The target is a lysozyme inhibitor LprI-like N-terminal domain-containing protein from a Gemmatimonadota bacterium.

Target sequence: MVRHVLVTLLLLPSGVTAQEAPSRACADAKTTVDMERCASRVLAEAKSNLSKYLHEARRVTTNRALLDSAQAAWERYRDLTCRAAGRQHVDILNCLSALTRRRVRELYDHYLTGTKTGVPPPNE

Starting nanobody, numbered sequentially along its chain: QVQLQESGGGLVQAGGSLRLSCVASGRTSSLGEMVWFRQAPGKERKFVAAIDGDDTYYAESVKGRFTISRDNAKNTVHLQMNSLKPEDTAVYYCHSVDEETGEEYWGKGTQVTVSS

Computed backbone of the complex, before any changes:
Amino acid sequence: MVRHVLVTLLLLPSGVTAQEAPSRACADAKTTVDMERCASRVLAEAKSNLSKYLHEARRVTTNRALLDSAQAAWERYRDLTCRAAGRQHVDILNCLSALTRRRVRELYDHYLTGTKTGVPPPNE
Amino acid sequence: QVQLQESGGGLVQAGGSLRLSCVASGRTSSLGEMVWFRQAPGKERKFVAAIDGDDTYYAESVKGRFTISRDNAKNTVHLQMNSLKPEDTAVYYCHSVDEETGEEYWGKGTQVTVSS
């Protein structure tokens, strides 16, 4: 009983389930170009979510300069991490998407949880 | 509501150069990465190069020969293609995805033919 509940909660860390479910085009991608198109669309969606949650975090923080500096540093980290040696373009896009979704959860957890923001948690 | 249009293709001898352009018009402010693909006759369309902000990416087959760049004032992306080979013969397509709507856009393509 307790272990089943704990395993389920542990298997739903903020990074894993919130970032599932690329579009049906990704599920049906058979060609290299369709994989590239799907990865591009998933990244675009992740970036759109980041922009929205960052906007909300900037509205509530008492120190926008610190938030903006942290975000710039995080963007450099993301870009370097995903462009590390040898990856094909589709792999880079998938890496960028995963880190971007993780950042959305971090912004939500650090700035937007709690009463009265009205901002929903990121999708799981 | 976005239109992409390629230009600059043509016939060139091996070892030559061409410069492709992709002009974006319409509601372009939410476009993400700008990507060049190419498709040779009878083959699948393949990635060539991409630019996202200041970051550039290249397929291994074109590194050192092709350079992607952006002119933001003109909403134009360029692909400078040097040391062209017959294997570069293809229709070249420009592609992007709108980050707000998820809608993807393609140009109609421009033919590049490299003769041996």
């Amino acid at each position: 009983m307790v272990r089943h509940v704990l395993v389920t909660l542990l298997l739903l860390p903020s990074g894993v389930t919130a970032q599932e479910a690329p579009s049906r085009a990704c599920a049906d991608a058979k060609t290299t170009v369709d994989m590239e198109r799907c990865a591009s669309r998933v990244l675009a969606e992740a970036k759109s979510n980041l922009s929205k949650y960052l906007h909300e975090a900037r509205r509530v923080t008492t120190n926008r300069a610190l938030l903006d500096s942290a975000q710039a540093a995080w963007e450099r980290y993301r870009d370097l991490t995903c462009r590390a040696a040898g990856r094909q373009h589709v792999d880079i896009l998938n890496c960028l998407s995963a880190l971007t979704r993780r950042r959305v959860r971090e912004l939500y957890d650090h700035y937007l949880t709690g009463t009265k923001t009205g901002v929903p948690p990121p999708n799981e | 509501q976005v239109q992409l249009q390629e230009s600059g293709g043509g016939l060139v001898q091996a070892g030559g150069s061409l410069r492709l352009s992709c002009v974006a018009s319409g509601r372009t402010s939410s476009l993400g990465e700008m990507v060049w693909f190419r498709q040779a006759p009878g083959k699948e369309r393949k990635f060539v190069a991409a630019i996202d902000g200041d970051d550039t990416y290249y397929a291994e087959s074109v590194k050192g020969r092709f350079t992607i760049s952006r002119d933001n004032a003109k909403n134009t992306v360029h692909l400078q293609m040097n040391s062209l080979k017959p294997e570069d013969t293809a229709v070249y397509y420009c592609h992007s995805v709108d980050e707000e709507t998820g809608e993807e856009y393609w140009g109609k393509g421009t033919q590049v033919t490299v003769s041996s």

Every structure and effect described here is computed, not measured.

Problem. Consider Asp52Trp in the binder's CDR2 loop, where the aspartate forms a salt bridge with target Lys47. Does it raise, lower, or preserve predicted binding?

Solution. It roughly preserves predicted binding. The tryptophan rests against target Leu96, so a hydrophobic contact may offset the lost charge pair. The template, meaning the best design so far, remains the starting nanobody.

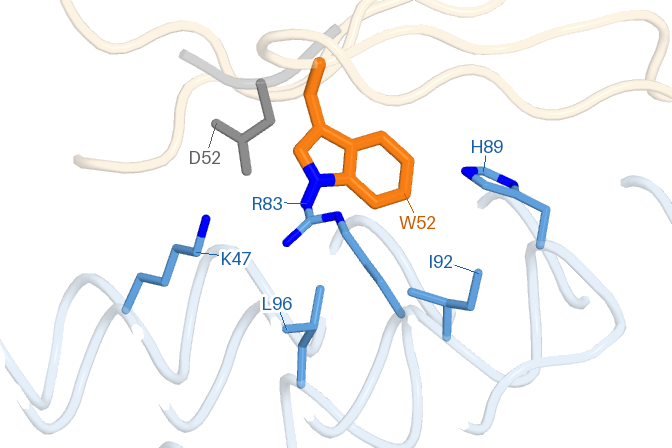
Asp52Trp, with the old side chain gray, the new one orange, and target residues including Lys47 and Leu96 blue. The close-ups each come from a single predicted structure, whose polar contacts are dashed; only those that persist from model to model count as bonds in the text.

Problem. In CDR3, His95 grazes target Arg37 and Ser40, Val97 meets target Ser40, Arg41 and Ala44, and Glu99 pairs with target Lys47. What does His95Gln + Val97Gln + Glu99His do to predicted affinity?

Solution. It lowers predicted affinity, and the candidate cannot be placed reliably. Lost valine packing or the missing salt bridge could be responsible.

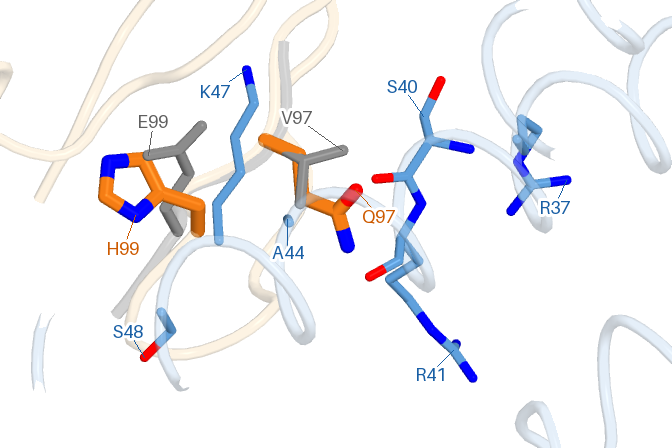
Glu99His and Val97Gln, overlaid on the template's pose, near target Ser40, Ala44 and Lys47.

Problem. Binder Asp55 and Glu104 form salt bridges with target Arg83 and Arg37, respectively, while binder Tyr57 lies against target Arg83, His89 and Ile92. Would Asp55Pro + Tyr57His + Glu104Pro strengthen the modelled grip?

Solution. No, the modelled grip weakens and the pose is uncertain. The prolines remove both acids and may distort their loops, though no substitution is isolated.

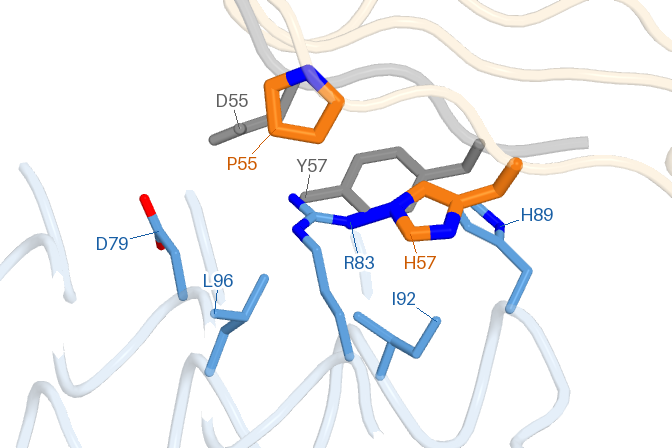
Tyr57His and Asp55Pro beside target Asp79, Arg83, His89 and Ile92.

Problem. Consider Glu33Leu + Ala50Leu + Val97Ser. Glu33 in CDR1 hydrogen-bonds to target His89, which Ala50 in CDR2 also touches, and binder Val97 covers target Ser40, Arg41 and Ala44. Does predicted binding rise, fall, or hold?

Solution. Predicted binding falls, with no dependable pose. A lost hydrogen bond, crowding near the histidine and thinner CDR3 packing are all plausible causes.

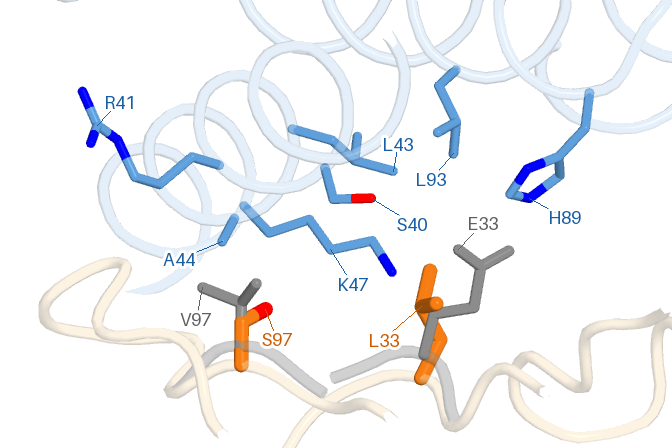
Glu33Leu and Val97Ser, overlaid on the template's pose, near target Ser40, Ala44 and His89.

Problem. Glu104 in CDR3 pairs with target Arg37. What does Glu104Trp alone do to computed affinity?

Solution. It lowers computed affinity and leaves the placement unclear. An aromatic ring can stack on arginine, but here it apparently cannot replace the negative charge.

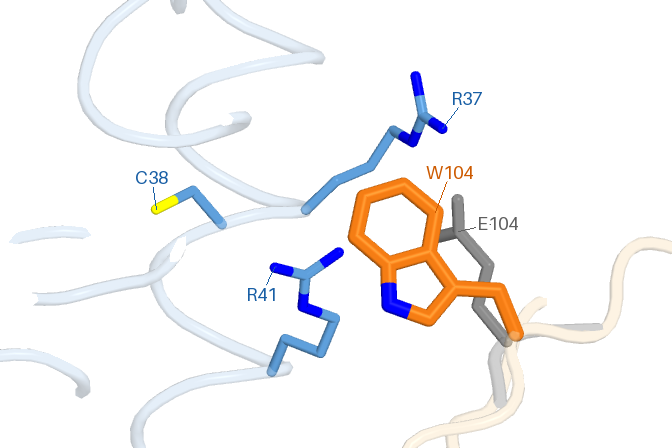
Glu104Trp, overlaid on the template's pose, beside target Arg37, Cys38 and Arg41.

Problem. Would Glu33Tyr, replacing the binder's hydrogen-bond partner for target His89, strengthen the predicted grip?

Solution. No, the predicted grip weakens, and no trustworthy pose emerges. Tyrosine can also form hydrogen bonds, so glutamate's shape or charge probably matters.

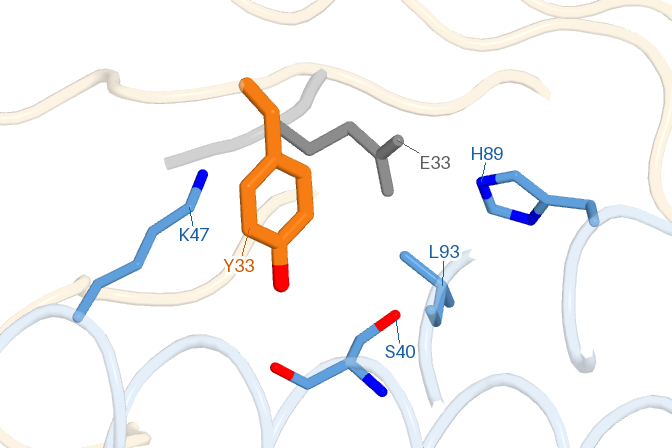
Glu33Tyr, overlaid on the template's pose, near target Lys47, His89 and Leu93.

Problem. Consider Tyr57Ile + Glu99Pro + Gly102Arg. The tyrosine touches target Arg83, His89 and Ile92, the glutamate pairs with target Lys47, and the CDR3 glycine skims target Arg41. Is predicted binding raised, lowered, or preserved?

Solution. Predicted binding is lowered, and the new contacts are uncertain. Removing an acid and adding arginine may suit this basic helix poorly, or proline may bend the loop.

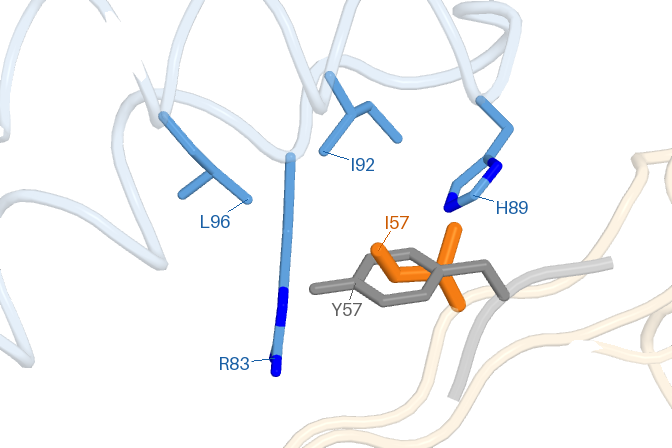
Tyr57Ile beside target Arg83, His89, Ile92 and Leu96.

Problem. What does Tyr57Ser, removing the CDR2 ring that meets target Arg83, His89 and Ile92, do to predicted affinity?

Solution. It raises predicted affinity, and this candidate becomes the template. Serine only brushes target His89 and Ile92, so its contacts do not explain the gain. Perhaps the bulky ring fits awkwardly here.

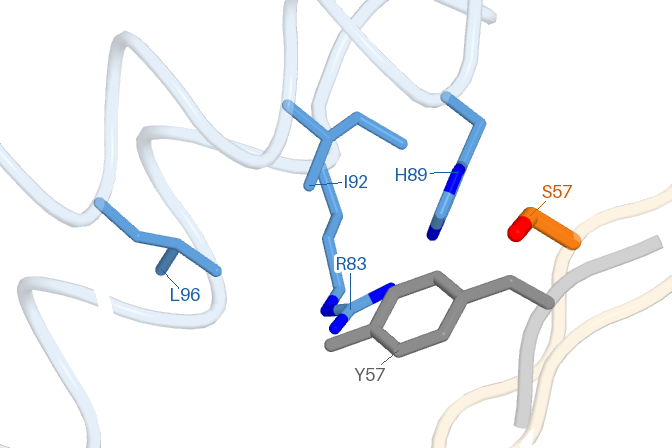
Tyr57Ser beside target Arg83, His89, Ile92 and Leu96.

Problem. Binder Asp52 and Glu104 pair with target Lys47 and Arg37, respectively, and binder Gly102 grazes target Arg41. Would Asp52Glu + Gly102Asn + Glu104Phe tighten the modelled grip?

Solution. No, the modelled grip is far weaker, without a reliable pose. Losing the salt bridge to target Arg37 is a likely contributor, as with Glu104Trp.

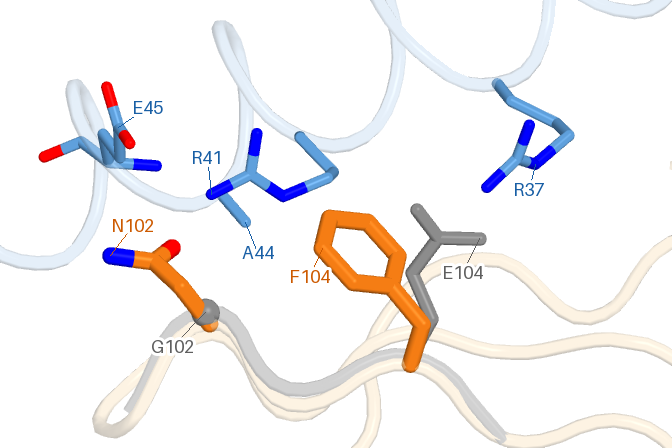
Glu104Phe and Gly102Asn, overlaid on the template's pose, near target Arg37 and Arg41.

Problem. Consider Glu33Gly, which removes a binder side chain that both touches and hydrogen-bonds to target His89. Does it raise, lower, or preserve expected binding?

Solution. It lowers expected binding sharply, leaving the pose unresolved. Since both glycine and tyrosine do worse here, glutamate's own interaction seems to matter beyond simple size.

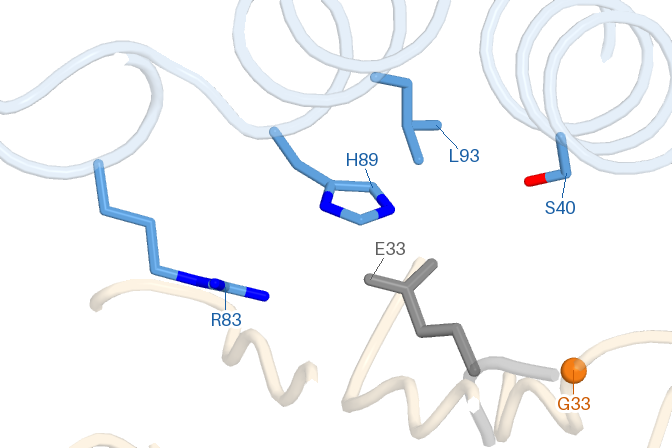
Glu33Gly near target Ser40, Arg83, His89 and Leu93.

Problem. Binder Glu33 holds target His89, binder Asp55 pairs with target Arg83, and Glu100 in CDR3 just reaches target Ser48. What does Glu33Lys + Asp55Glu + Glu100Pro do to predicted affinity?

Solution. It greatly lowers predicted affinity, and the placement is doubtful. Charge reversal at the sensitive binder position 33 is the leading suspect, though the other substitutions may contribute.

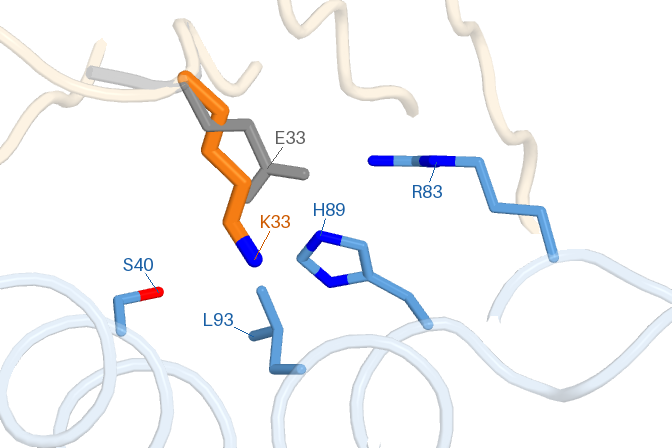
Glu33Lys, overlaid on the template's pose, near target Arg83 and His89.

Problem. In CDR2, Asp52 pairs with target Lys47, Asp55 pairs with target Arg83 but lies near target Asp79, and Ser57 brushes target His89 and Ile92. Would Asp52Glu + Asp55Tyr + Ser57Leu strengthen the predicted grip?

Solution. Yes, predicted binding strengthens greatly, and this becomes the template. Binder Glu52 bridges both target Lys47 and Arg83, Tyr55 lies against target Asp79 and Arg83, and Leu57 against target His89 and Ile92. Binder Val35 takes over from Ala50 in touching that histidine.

Longer reach, relief of repulsion between acids and added nonpolar packing may all help. None earns sole credit, and Asp52Glu also appears in a much poorer candidate above.

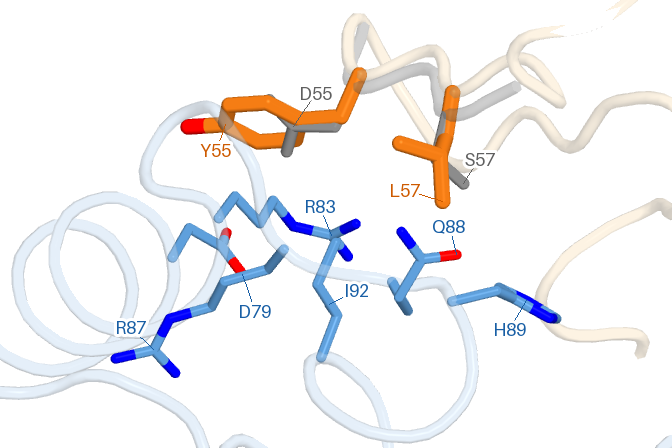
Asp55Tyr and Ser57Leu beside target Asp79, Arg83, His89 and Ile92.

Problem. Consider Gly53Asp, at a CDR2 position with no lasting target contact. Does predicted binding rise, fall, or hold?

Solution. Predicted binding roughly holds, and the template keeps its glycine. The new acid approaches the like-charged target Asp79, but water may screen the repulsion.

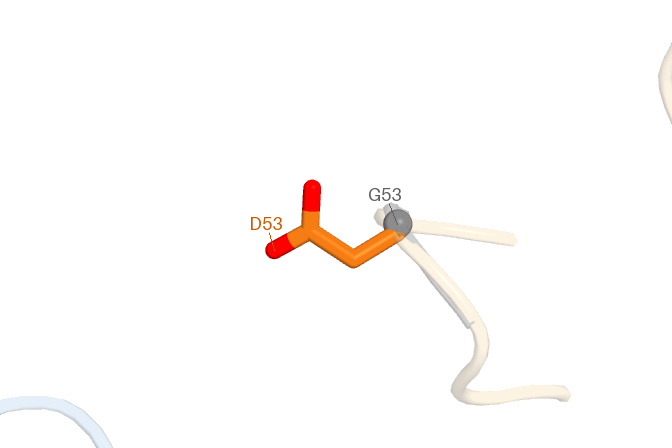
Gly53Asp, with no target residue close enough to draw.

Problem. Ser29 in CDR1 has no consistent target partner. In CDR3, Glu99 touches target Ala44 and pairs with target Lys47, while Gly102 skims target Arg41. What does Ser29Phe + Glu99Asn + Gly102Ile do to computed affinity?

Solution. It raises computed affinity, and all three substitutions enter the template. Binder Ile102 settles against target Arg41, Ala44 and Glu45. Binder Asn99 touches target Lys47 without a salt bridge, and binder Phe29 finds no regular contact. Isoleucine's packing against alanine and the carbon stems of charged side chains plausibly drives the gain, but it is not tested alone.

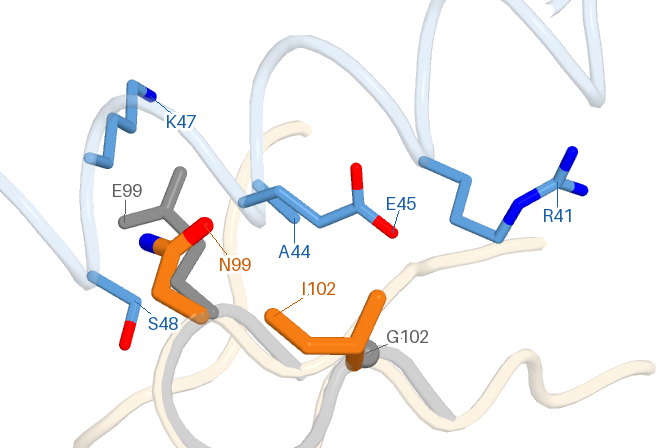
Glu99Asn and Gly102Ile beside target Arg41, Ala44, Glu45 and Lys47.

Problem. In the binder, Leu57 meets target His89 and Ile92, Asp98 grazes target Ala44, and Ile102 covers target Arg41, Ala44 and Glu45. Would Leu57Phe + Asp98Tyr + Ile102Leu strengthen the modelled grip?

Solution. No, the modelled grip weakens. Phenylalanine additionally reaches target Arg87 and Gln88, but tyrosine finds no stable partner and the new leucine misses target Arg41. Binder Asn99 leaves target Lys47, and binder Ala50 replaces Val35 against target His89. The CDR3 losses may outweigh the additions, or a ring at binder position 57 may itself be unfavorable.

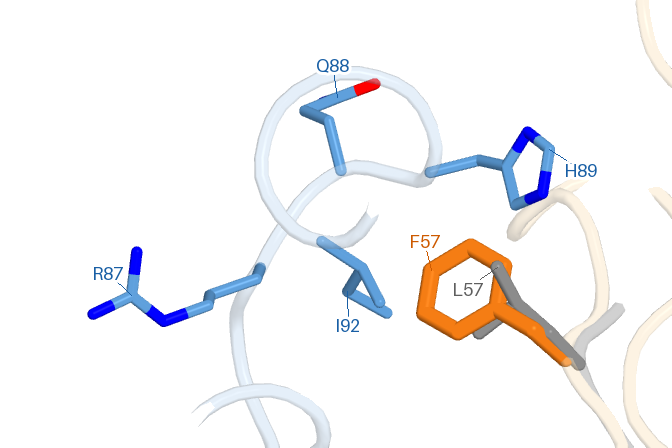
Leu57Phe beside target Arg87, Gln88, His89 and Ile92.

Problem. Consider Glu33Tyr + Tyr55Asp + Asn99Ser. The glutamate holds target His89, the tyrosine covers target Asp79 and Arg83, and the asparagine touches target Lys47. Is predicted binding raised, lowered, or preserved?

Solution. Predicted binding drops steeply, with no credible pose. Glu33Tyr is already unfavorable alone, and returning an acid beside target Asp79 may add to the cost.

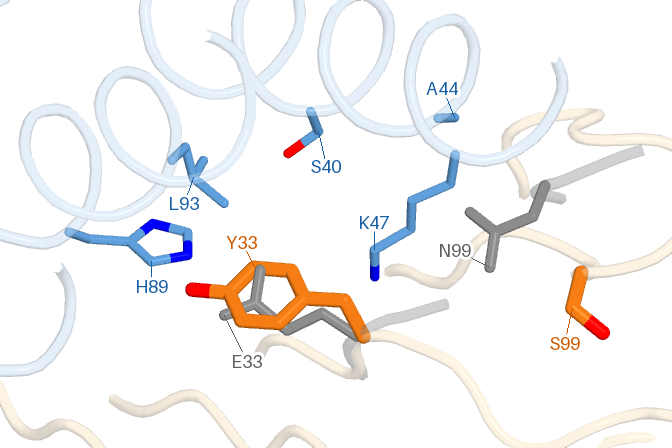
Glu33Tyr and Asn99Ser, overlaid on the template's pose, near target Lys47 and His89.

Problem. In the binder, Glu33 hydrogen-bonds to target His89, Leu57 touches target His89 and Ile92, and Asp98 skims target Ala44. What does Glu33Asp + Leu57Phe + Asp98Gln do to predicted affinity?

Solution. It lowers predicted affinity. The binder's acids exchange partners: Asp33 pairs with target Lys47, while Glu52 gives up that lysine and hydrogen-bonds to target His89. Phenylalanine again adds target Arg87 and Gln88, binder Ala50 again replaces Val35 at the histidine, and glutamine only grazes target Ala44. The shorter acid may support a poorer arrangement, although the ring could also be responsible.

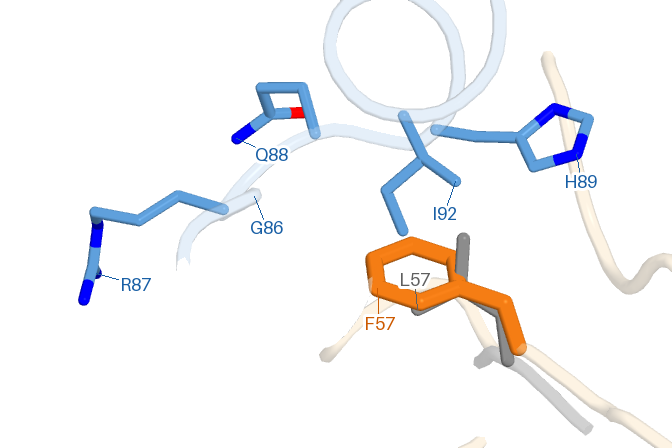
Leu57Phe near target Gly86, Arg87, Gln88, His89 and Ile92.

The best design overall carries Ser29Phe + Asp52Glu + Asp55Tyr + Tyr57Leu + Glu99Asn + Gly102Ile. It has a confidently modelled interface and is predicted to bind far better than the starting nanobody.

Final sequence: QVQLQESGGGLVQAGGSLRLSCVASGRTFSLGEMVWFRQAPGKERKFVAAIEGDYTLYAESVKGRFTISRDNAKNTVHLQMNSLKPEDTAVYYCHSVDNETIEEYWGKGTQVTVSS

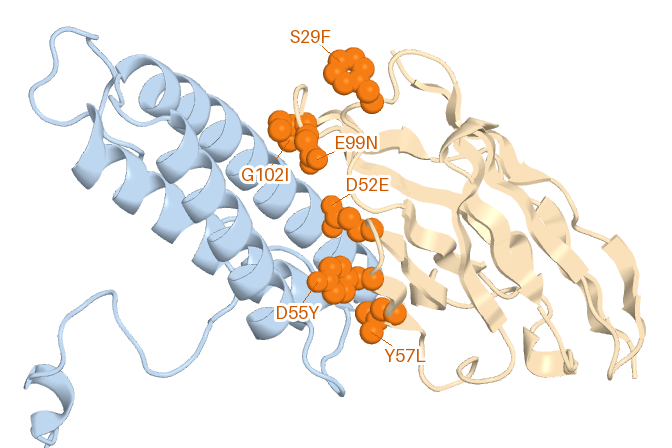
The whole final complex, with the target pale blue, the binder pale orange, and side chains that differ from the start as orange spheres.

Against this target, the predictions favor well-placed acids with close packing around them. The clearest requirements are binder Glu33 for target His89 and binder Glu104 for target Arg37. With support only from combined substitutions, they also favor a binder with glutamate at 52 to span target Lys47 and Arg83, tyrosine at 55 beside target Asp79, leucine at 57 against target His89 and Ile92, and isoleucine at 102 along the helix bearing target Ala44, which binder Val97 also touches. The binder's framework residues Phe37, Arg45, Phe47 and Trp106 complete the modelled interface but are never varied.

The predictions argue against replacing binder Glu33 or Glu104 and, less firmly, against an aromatic ring at binder position 57. Candidates that add proline, lysine or arginine to the loops, or make binder Val97 polar, also fare worse, though always alongside other substitutions.